User: How can a small helical binder grip a surface where greasy side chains lie among serines, asparagines and charged groups, all of which cost something to take out of water? The target is a bacterial HTH hxlR-type domain-containing protein, and the minibinder has 63 residues.

Target: MSTSNNRHIPEELNNAINMIGDAWILCIISNLGNSSMRFNEIQRSISGINPTTLADRLKKLEKEQIVIRKEETLDKISVVYELTKKGRGILPIINEIAKFAEKYYKSELKSG

Starting binder: NPKSKVSKDQQAYANLIGAAARNAAEASGSPEYKEIYELWEKFKEDPTLENYRKLRKKSREVL

Predicted starting complex, target first:
Amino acid sequence: MSTSNNRHIPEELNNAINMIGDAWILCIISNLGNSSMRFNEIQRSISGINPTTLADRLKKLEKEQIVIRKEETLDKISVVYELTKKGRGILPIINEIAKFAEKYYKSELKSG
Amino acid sequence: NPKSKVSKDQQAYANLIGAAARNAAEASGSPEYKEIYELWEKFKEDPTLENYRKLRKKSREVL
Repeated sequence: MSTSNNRHIPEELNNAINMIGDAWILCIISNLGNSSMRFNEIQRSISGINPTTLADRLKKLEKEQIVIRKEETLDKISVVYELTKKGRGILPIINEIAKFAEKYYKSELKSG
Repeated sequence: NPKSKVSKDQQAYANLIGAAARNAAEASGSPEYKEIYELWEKFKEDPTLENYRKLRKKSREVL
């Protein structure tokens, strides 16, 4: 009989891995950076993401307190998304992933 | 044709590299990351194969 509770990965590390291992989540975090962005602005910044996927990922990021949702309260009912301090902690990791990808996976520029 | 529009994959990769470089430039003040993100801004205004290749060339030199 197999048991699903026989892992040697601490829960904290496993949670971080599951968050960082989602390509859509990393794209959202990277594009947000230090900016405030509306839903449609985020969608346009991520080629190929559909609105259902974006909504689902933003809800997950909000639940994990990686992203906050801010309302404009003066004379407009509009919503923007920003990274929290926790979310900005992921940006250096994304930078290292980008370095690895650029160095090892698309190192050739094809002639013609 | 260097004025051809880039593919969806090329646009996605350009956005990944550009956003990462912008964020790194903001964190470090490094002029080489700033150069990458400036080329990305130009690419966003005019997403041709030529501008994609300029961005990729600089990114490969820096990263």

Advisor: It has to cover the nonpolar parts while giving buried polar groups new partners. At the start, the binder's first helix lies against target Ser30 and Asn31, and its first and third helices both reach target Glu102. All structures and outcomes here are computed, and none has been checked by experiment.

User: What happens if the binder takes glutamine 10 to aspartate, isoleucine 17 to leucine and alanine 19 to methionine, all in the first helix?

Advisor: Predicted affinity is lower, so the starting design remains the running best. Ala19 originally rests on target Ser30 and Asn31, Ile17 grazes target Ala98 and Glu102, and Gln10 has no steady partner. The variant cannot be placed reliably, and no single mutation can be blamed.

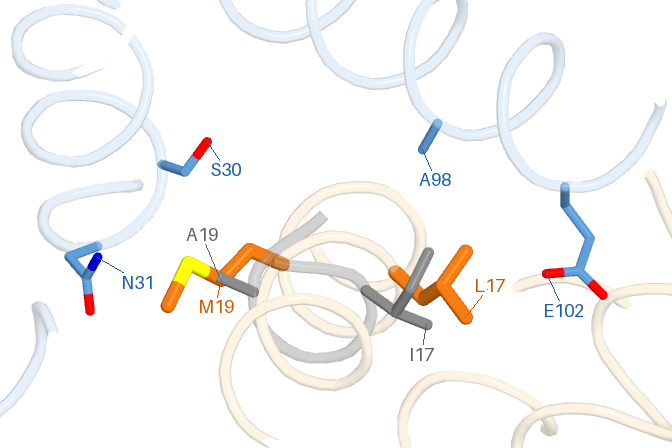
Alanine 19 to methionine and isoleucine 17 to leucine near target Ser30, Asn31, Ala98 and Glu102, with old side chains gray, new ones orange and target residues blue. Here and below, any dashes link polar atoms that lie close in one sampled model; a bond that most other predictions lack is treated as absent in the text.

User: What about alanine 24 to methionine in the first helix, with lysine 57 to threonine in the third?

Advisor: This pair has higher predicted affinity and is carried forward. Ala24 only brushes target Asn95, whereas Met24 packs against it, although binder Asn23 loses its contact with target Leu91. Neither residue at 57 holds the target. The long, flexible methionine may fill a gap, but its effect is not isolated.

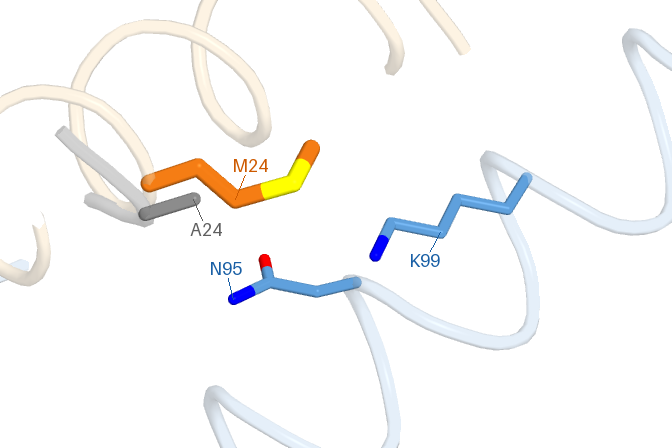
Alanine 24 to methionine, with target Asn95 and Lys99.

User: And serine 4 to arginine, in the opening loop?

Advisor: Predicted affinity is about the same, and Ser4 stays. Neither side chain finds a lasting partner on the target.

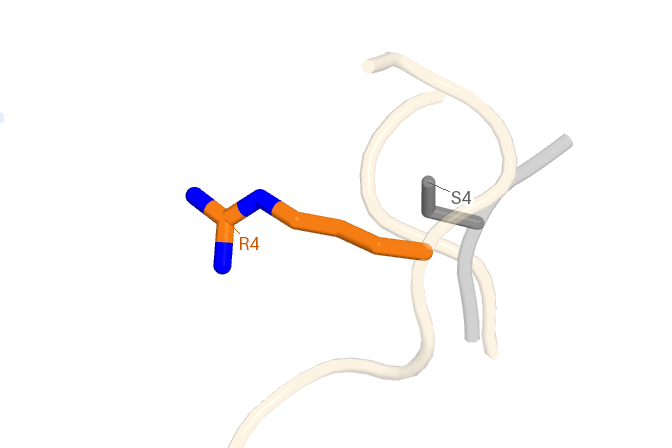
Serine 4 to arginine, with no target residue close enough to draw.

User: Suppose a step combines glutamine 11 to asparagine, alanine 12 to methionine and serine 59 to histidine?

Advisor: The result is lower predicted affinity, and all three are dropped. In the running best, Gln11 and Ala12 skim target Ser47, while Ser59 in the third helix sits against target Glu102. A histidine ring might crowd that glutamate, but there is no dependable model of the variant to confirm it.

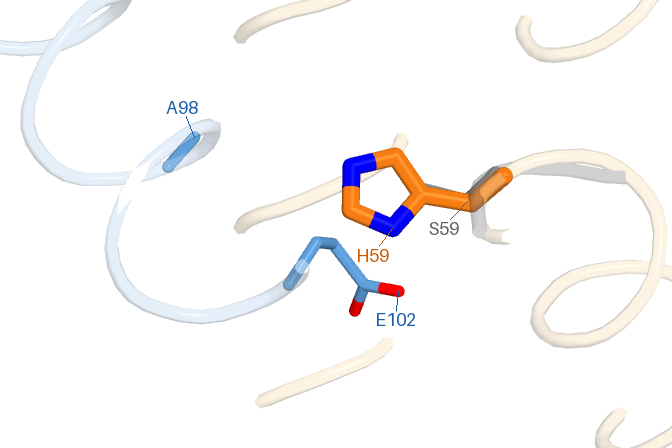
Serine 59 to histidine, laid onto the earlier design's pose, with target Ala98 and Glu102.

User: What does alanine 19 to methionine do alone?

Advisor: Predicted affinity is far lower, so alanine stays. Its methyl group fits against target Ser30 and Asn31, and with methionine the binder has no convincing placement. This version of the interface apparently accommodates the longer chain poorly.

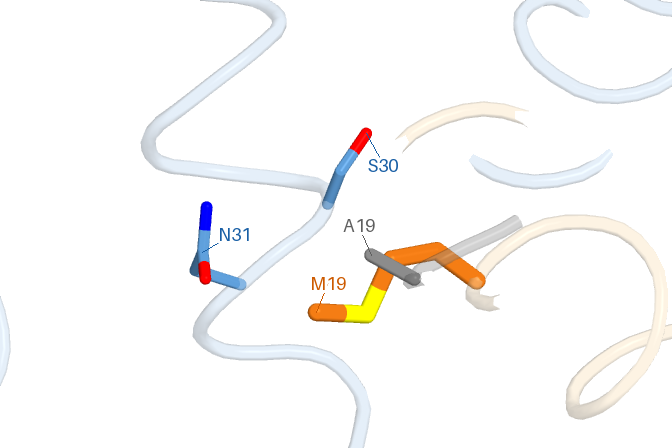
Alanine 19 to methionine, with target Ser30 and Asn31.

User: How about arginine 22 to alanine with leucine 49 to proline?

Advisor: The pair gives much lower predicted affinity and is discarded. Arg22, in the first helix, hydrogen-bonds to the backbone of target Ser30 and Asn31, which an alanine side chain cannot do. Proline may also disturb the third helix. Either could explain why no clear binding arrangement emerges.

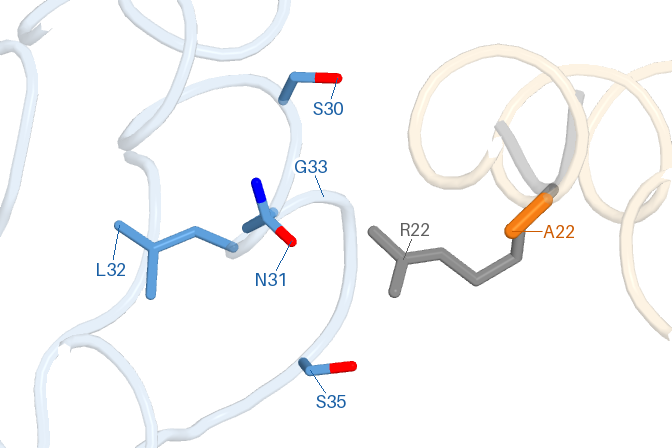
Arginine 22 to alanine, with target Ser30, Asn31 and their neighbours.

User: What comes of arginine 56 to lysine, in the third helix?

Advisor: Predicted affinity is lower, and arginine is retained. Arg56 forms a salt bridge with target Glu102, while the lysine variant cannot be positioned with confidence. Both are positive, so arginine's reach and its flat group of hydrogen-bond donors probably matter.

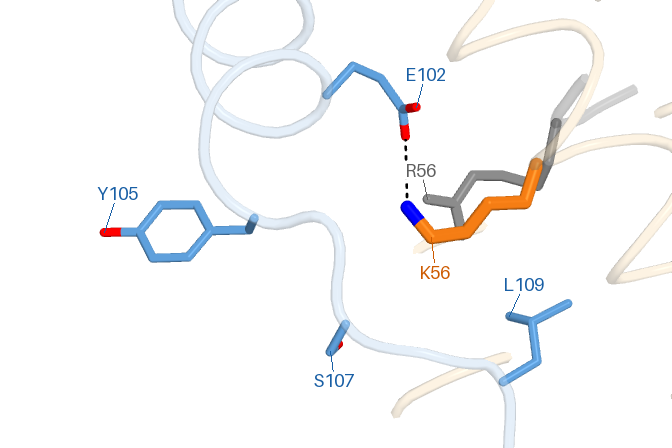
Arginine 56 to lysine, with target Glu102, Tyr105, Ser107 and Leu109.

User: And isoleucine 17 to leucine by itself?

Advisor: It leaves predicted affinity essentially unchanged and is not adopted. Both isomers lie against target Glu102. Binder Arg60 loses its salt bridge to that glutamate, with no evident net cost.

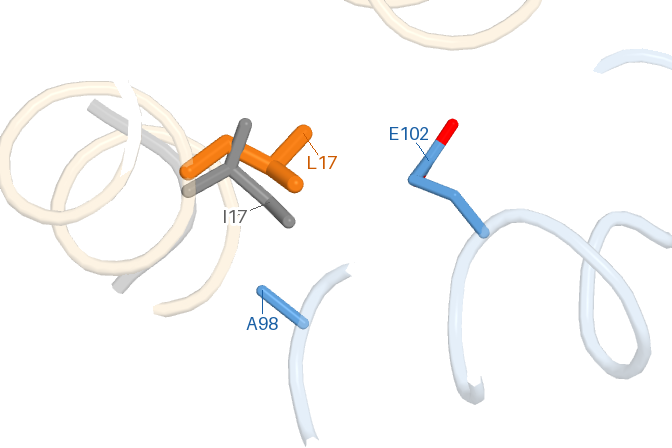
Isoleucine 17 to leucine, with target Ala98 and Glu102.

User: What about glutamine 10 to aspartate with threonine 48 to isoleucine?

Advisor: Predicted affinity is higher, and both join the running best. Gln10 only grazes target Leu109, whereas Asp10 makes a salt bridge with target Lys106. Meanwhile, binder Arg60 gives up its packing on Lys106 and its bridge to Glu102. Loop position 48 has no steady contact either way, so the new charge pair is a plausible but unproven cause.

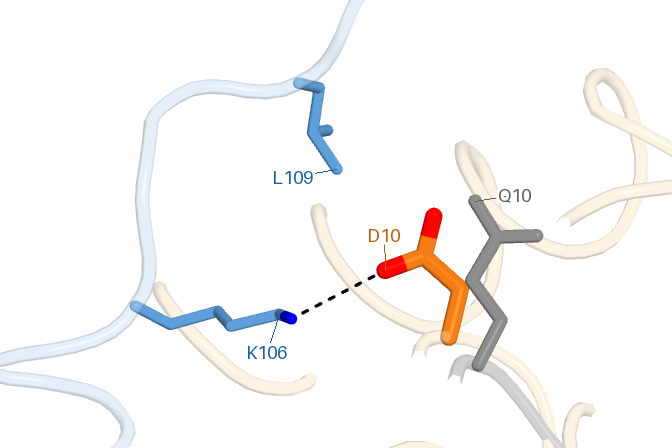
Glutamine 10 to aspartate, with target Lys106 and Leu109.

User: How does alanine 19 to methionine fare on this design?

Advisor: It comes out far lower in predicted affinity and is rejected. Met19 lies against target Ser30 and Asn31 just as alanine does, so the contacts do not explain the loss.

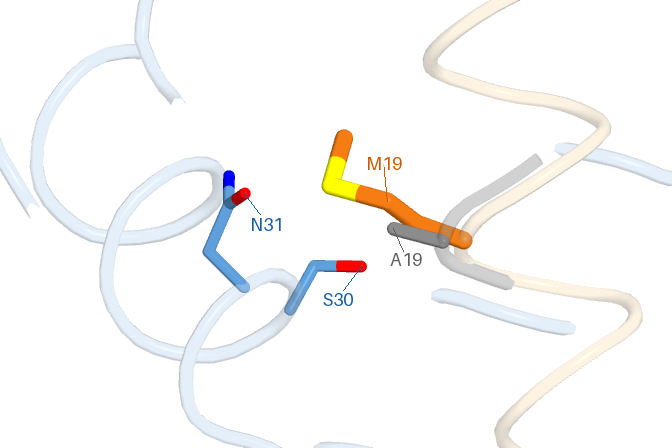
Alanine 19 to methionine beside target Ser30 and Asn31.

User: And alanine 19 to aspartate with threonine 57 to isoleucine?

Advisor: Predicted affinity is much lower, and neither is kept. Ala19 sits on target Ser30 and Asn31 and Thr57 brushes target Leu109, but the variant has no trustworthy placement. Burying a carboxylate without a positive partner could be costly, though position 57 may contribute too.

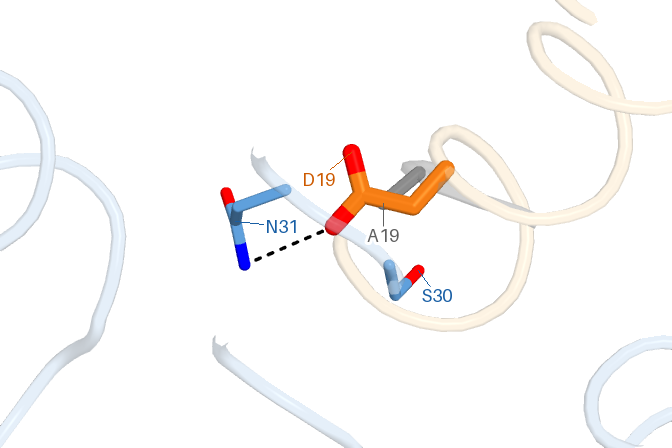
Alanine 19 to aspartate, with target Ser30 and Asn31.

User: What does isoleucine 17 to leucine do now?

Advisor: Here predicted affinity is lower, so Ile17 remains. Isoleucine packs against target Ala98, while leucine only just reaches Glu102, and binder Ala19 loses its hold on target Ser30 and Asn31. Gains elsewhere, including the Arg60 salt bridge, do not compensate. Moving the side chain's branch point may shift how the helix sits.

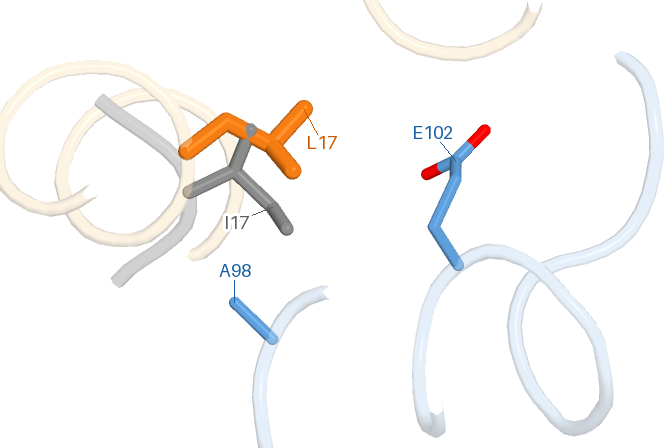
Isoleucine 17 to leucine beside target Ala98 and Glu102.

User: What if alanine 19 to leucine comes with arginine 22 to lysine?

Advisor: Predicted affinity holds roughly level, and the running best is unchanged. Leu19 keeps the packing on target Ser30 and Asn31, but Lys22 lacks arginine's bonds to their backbone and merely skims target Ser35. New contacts from binder Asn23 to target Leu91 and binder Tyr33 to target Asn95 may offset that. A larger residue can evidently fit at 19 in some settings.

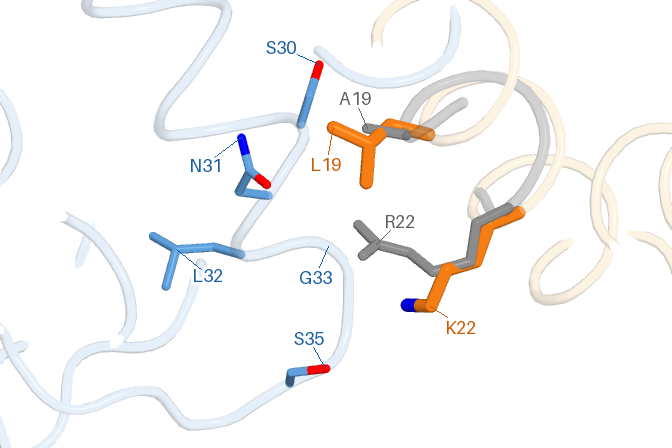
Alanine 19 to leucine and arginine 22 to lysine, with target Ser30, Asn31 and Ser35.

User: How about methionine 24 to arginine with serine 59 to asparagine?

Advisor: Far lower predicted affinity rules this pair out. Met24 rests on target Asn95 and Ser59 lightly touches target Glu102, while the variant's binding arrangement is uncertain. Arginine might be repelled by nearby target Lys99, or asparagine might crowd Glu102.

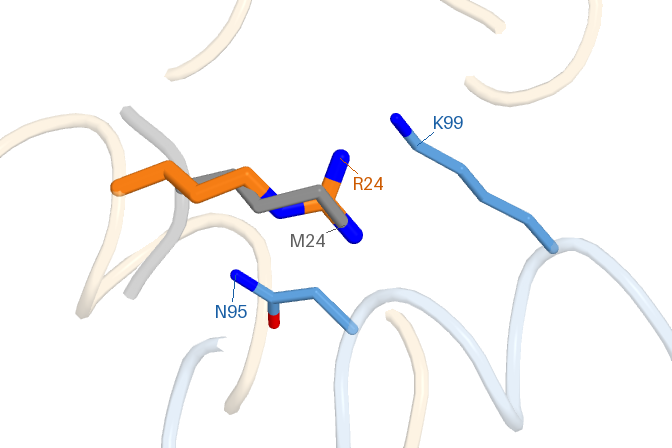
Methionine 24 to arginine, with target Asn95 and Lys99.

User: And alanine 12 to leucine, in the first helix?

Advisor: Predicted affinity is higher, and Leu12 is carried forward. Alanine has no steady contact here, but leucine reaches target Trp24 and Cys27, probably shielding their nonpolar surfaces from water. Hydrogen bonds also appear from binder Asn15 to target Asn31 and from the binder's Ala20 backbone to target Ser30. This gain belongs to one mutation.

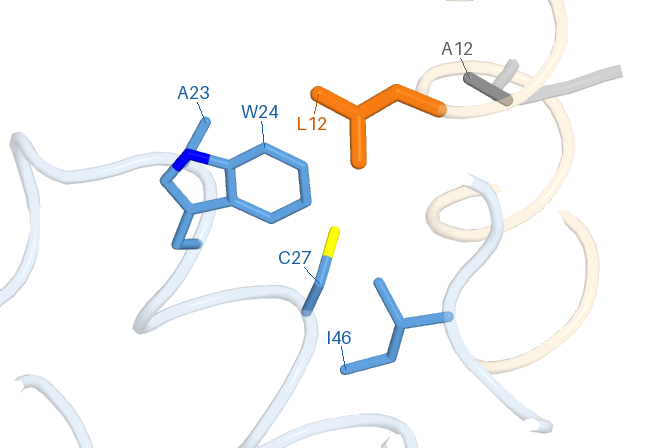
Alanine 12 to leucine, with target Ala23, Trp24, Cys27 and Ile46.

User: What follows from isoleucine 17 to leucine with tryptophan 40 to alanine, in the second helix?

Advisor: Together they give higher predicted affinity and become the running best. Leu17 keeps isoleucine's contact with target Glu102 but not Ala98. Trp40 only brushes target Asn31 and Ser45, and Ala40 holds neither. Binder Leu16 now packs against target Leu26 and Cys27, and binder Lys44 bonds to the Ser45 backbone, although some arginine packing is lost. Removing the bulky ring may let the helices settle, but that mutation is not tested alone.

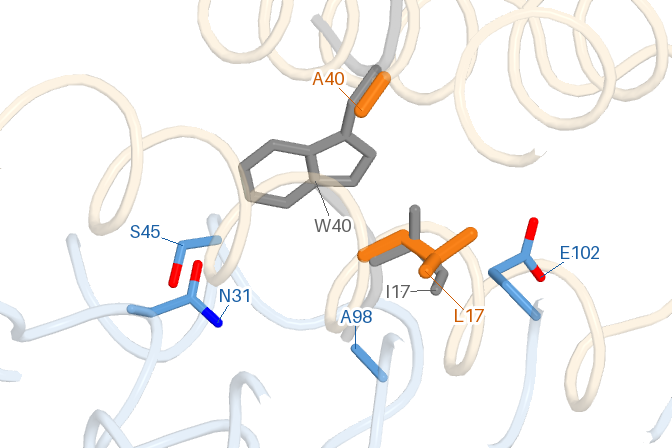
Isoleucine 17 to leucine and tryptophan 40 to alanine, with target Asn31, Ser45, Ala98 and Glu102.

User: What about serine 4 to arginine with lysine 8 to alanine?

Advisor: There is no real change in predicted affinity, so neither is adopted. Unlike serine, Arg4 reaches the target, at Gly112, and binder Arg56 regains target Leu109, apparently to little effect. Position 8 has no steady partner before or after.

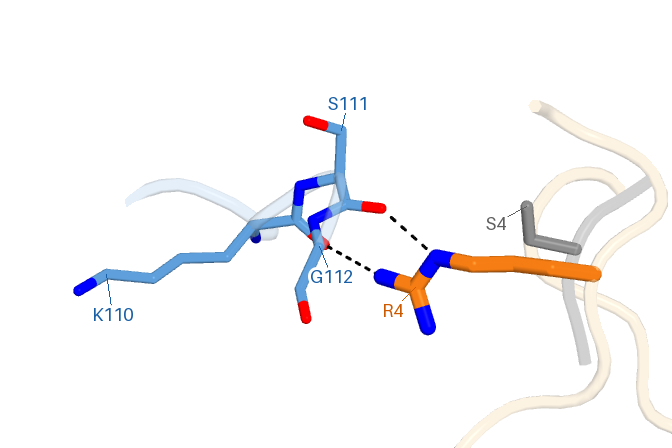
Serine 4 to arginine, with target Lys110, Ser111 and Gly112.

User: And alanine 19 to methionine with serine 28 to threonine?

Advisor: Predicted affinity is far lower, and both are dropped. Met19 keeps target Asn31 but loses Ser30, while position 28 stays out of contact. Despite some new contacts elsewhere, binder Tyr13 and Leu17 stop packing against target Glu102 and binder Leu16 leaves target Leu26, suggesting a displaced first helix.

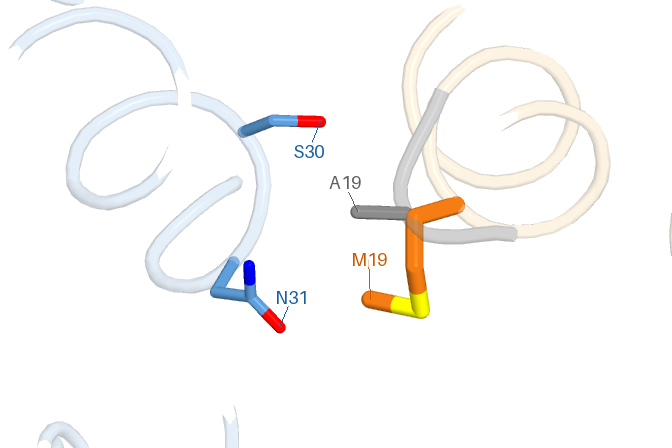
Alanine 19 to methionine near target Ser30 and Asn31.

User: What happens with serine 4 to arginine, alanine 19 to methionine and tyrosine 33 to leucine together?

Advisor: Predicted affinity is higher, and all three are kept. Where Ser4 has no partner, Arg4 forms a salt bridge with target Glu108. Met19, like alanine, covers target Ser30 and Asn31, and Leu33 in the second helix gives up tyrosine's faint touch on target Lys99. Binder Arg53 and Arg56 gain bonds to the backbone of target Glu108 and Tyr105 respectively, though binder Asp10 now lies near the like-charged Glu108. The accompanying mutations may seat the binder in a way that admits methionine, but the individual contributions are unknown.

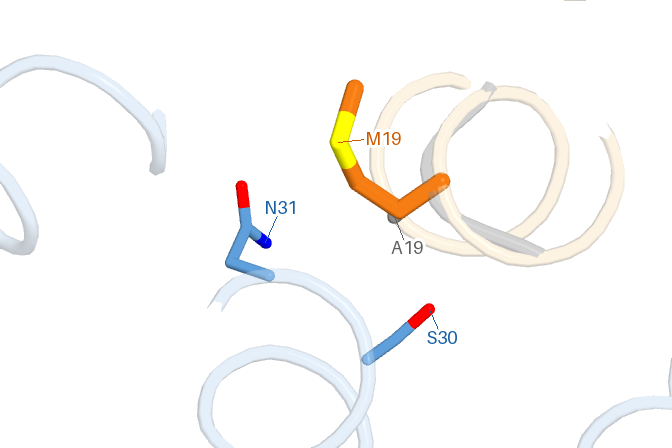
Alanine 19 to methionine, shown with target Ser30 and Asn31.

User: Which design is best overall?

Advisor: The one from that step, whose predicted affinity is far higher than at the start and whose interface is modelled with confidence.

Final binder: NPKRKVSKDDQLYANLLGMAARNMAEASGSPELKEIYELAEKFKEDPILENYRKLRTKSREVL

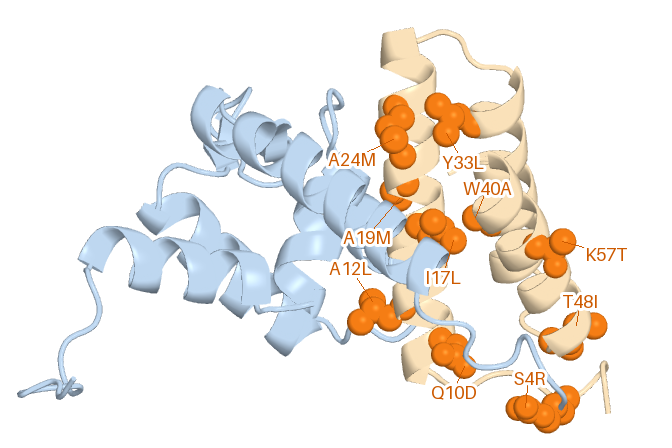
The whole final complex, with the target pale blue, the binder pale orange and side chains that differ from the start as orange spheres.

User: So what does this target want from a binder?

Advisor: The predictions favor a first helix with nonpolar side chains: Leu12 on target Trp24 and Cys27, Leu16 on target Leu26, Cys27 and Ile94, and Met24 on target Asn95. Of these, Leu12 has the clearest evidence. Beside them, binder Asn15, Arg22 and Asn23 donate hydrogen bonds to the target's backbone.

They also favor surrounding target Glu102 with binder Tyr13, Leu17, a small Ser59 and Arg56, for which lysine is a poorer substitute. Binder Arg4 and Arg53 suit the target's loop around Glu108. Asp10 is less certain, since its bridge to target Lys106 is absent from the final model.

Charge at binder positions 19 or 24, larger residues at 59 and proline at 49 look best avoided, though each appears only alongside other mutations. Positions 17 and 19 depend on their surroundings. Alanine is the safer choice at 19, where methionine goes with higher predicted affinity only in the company of Arg4 and Leu33.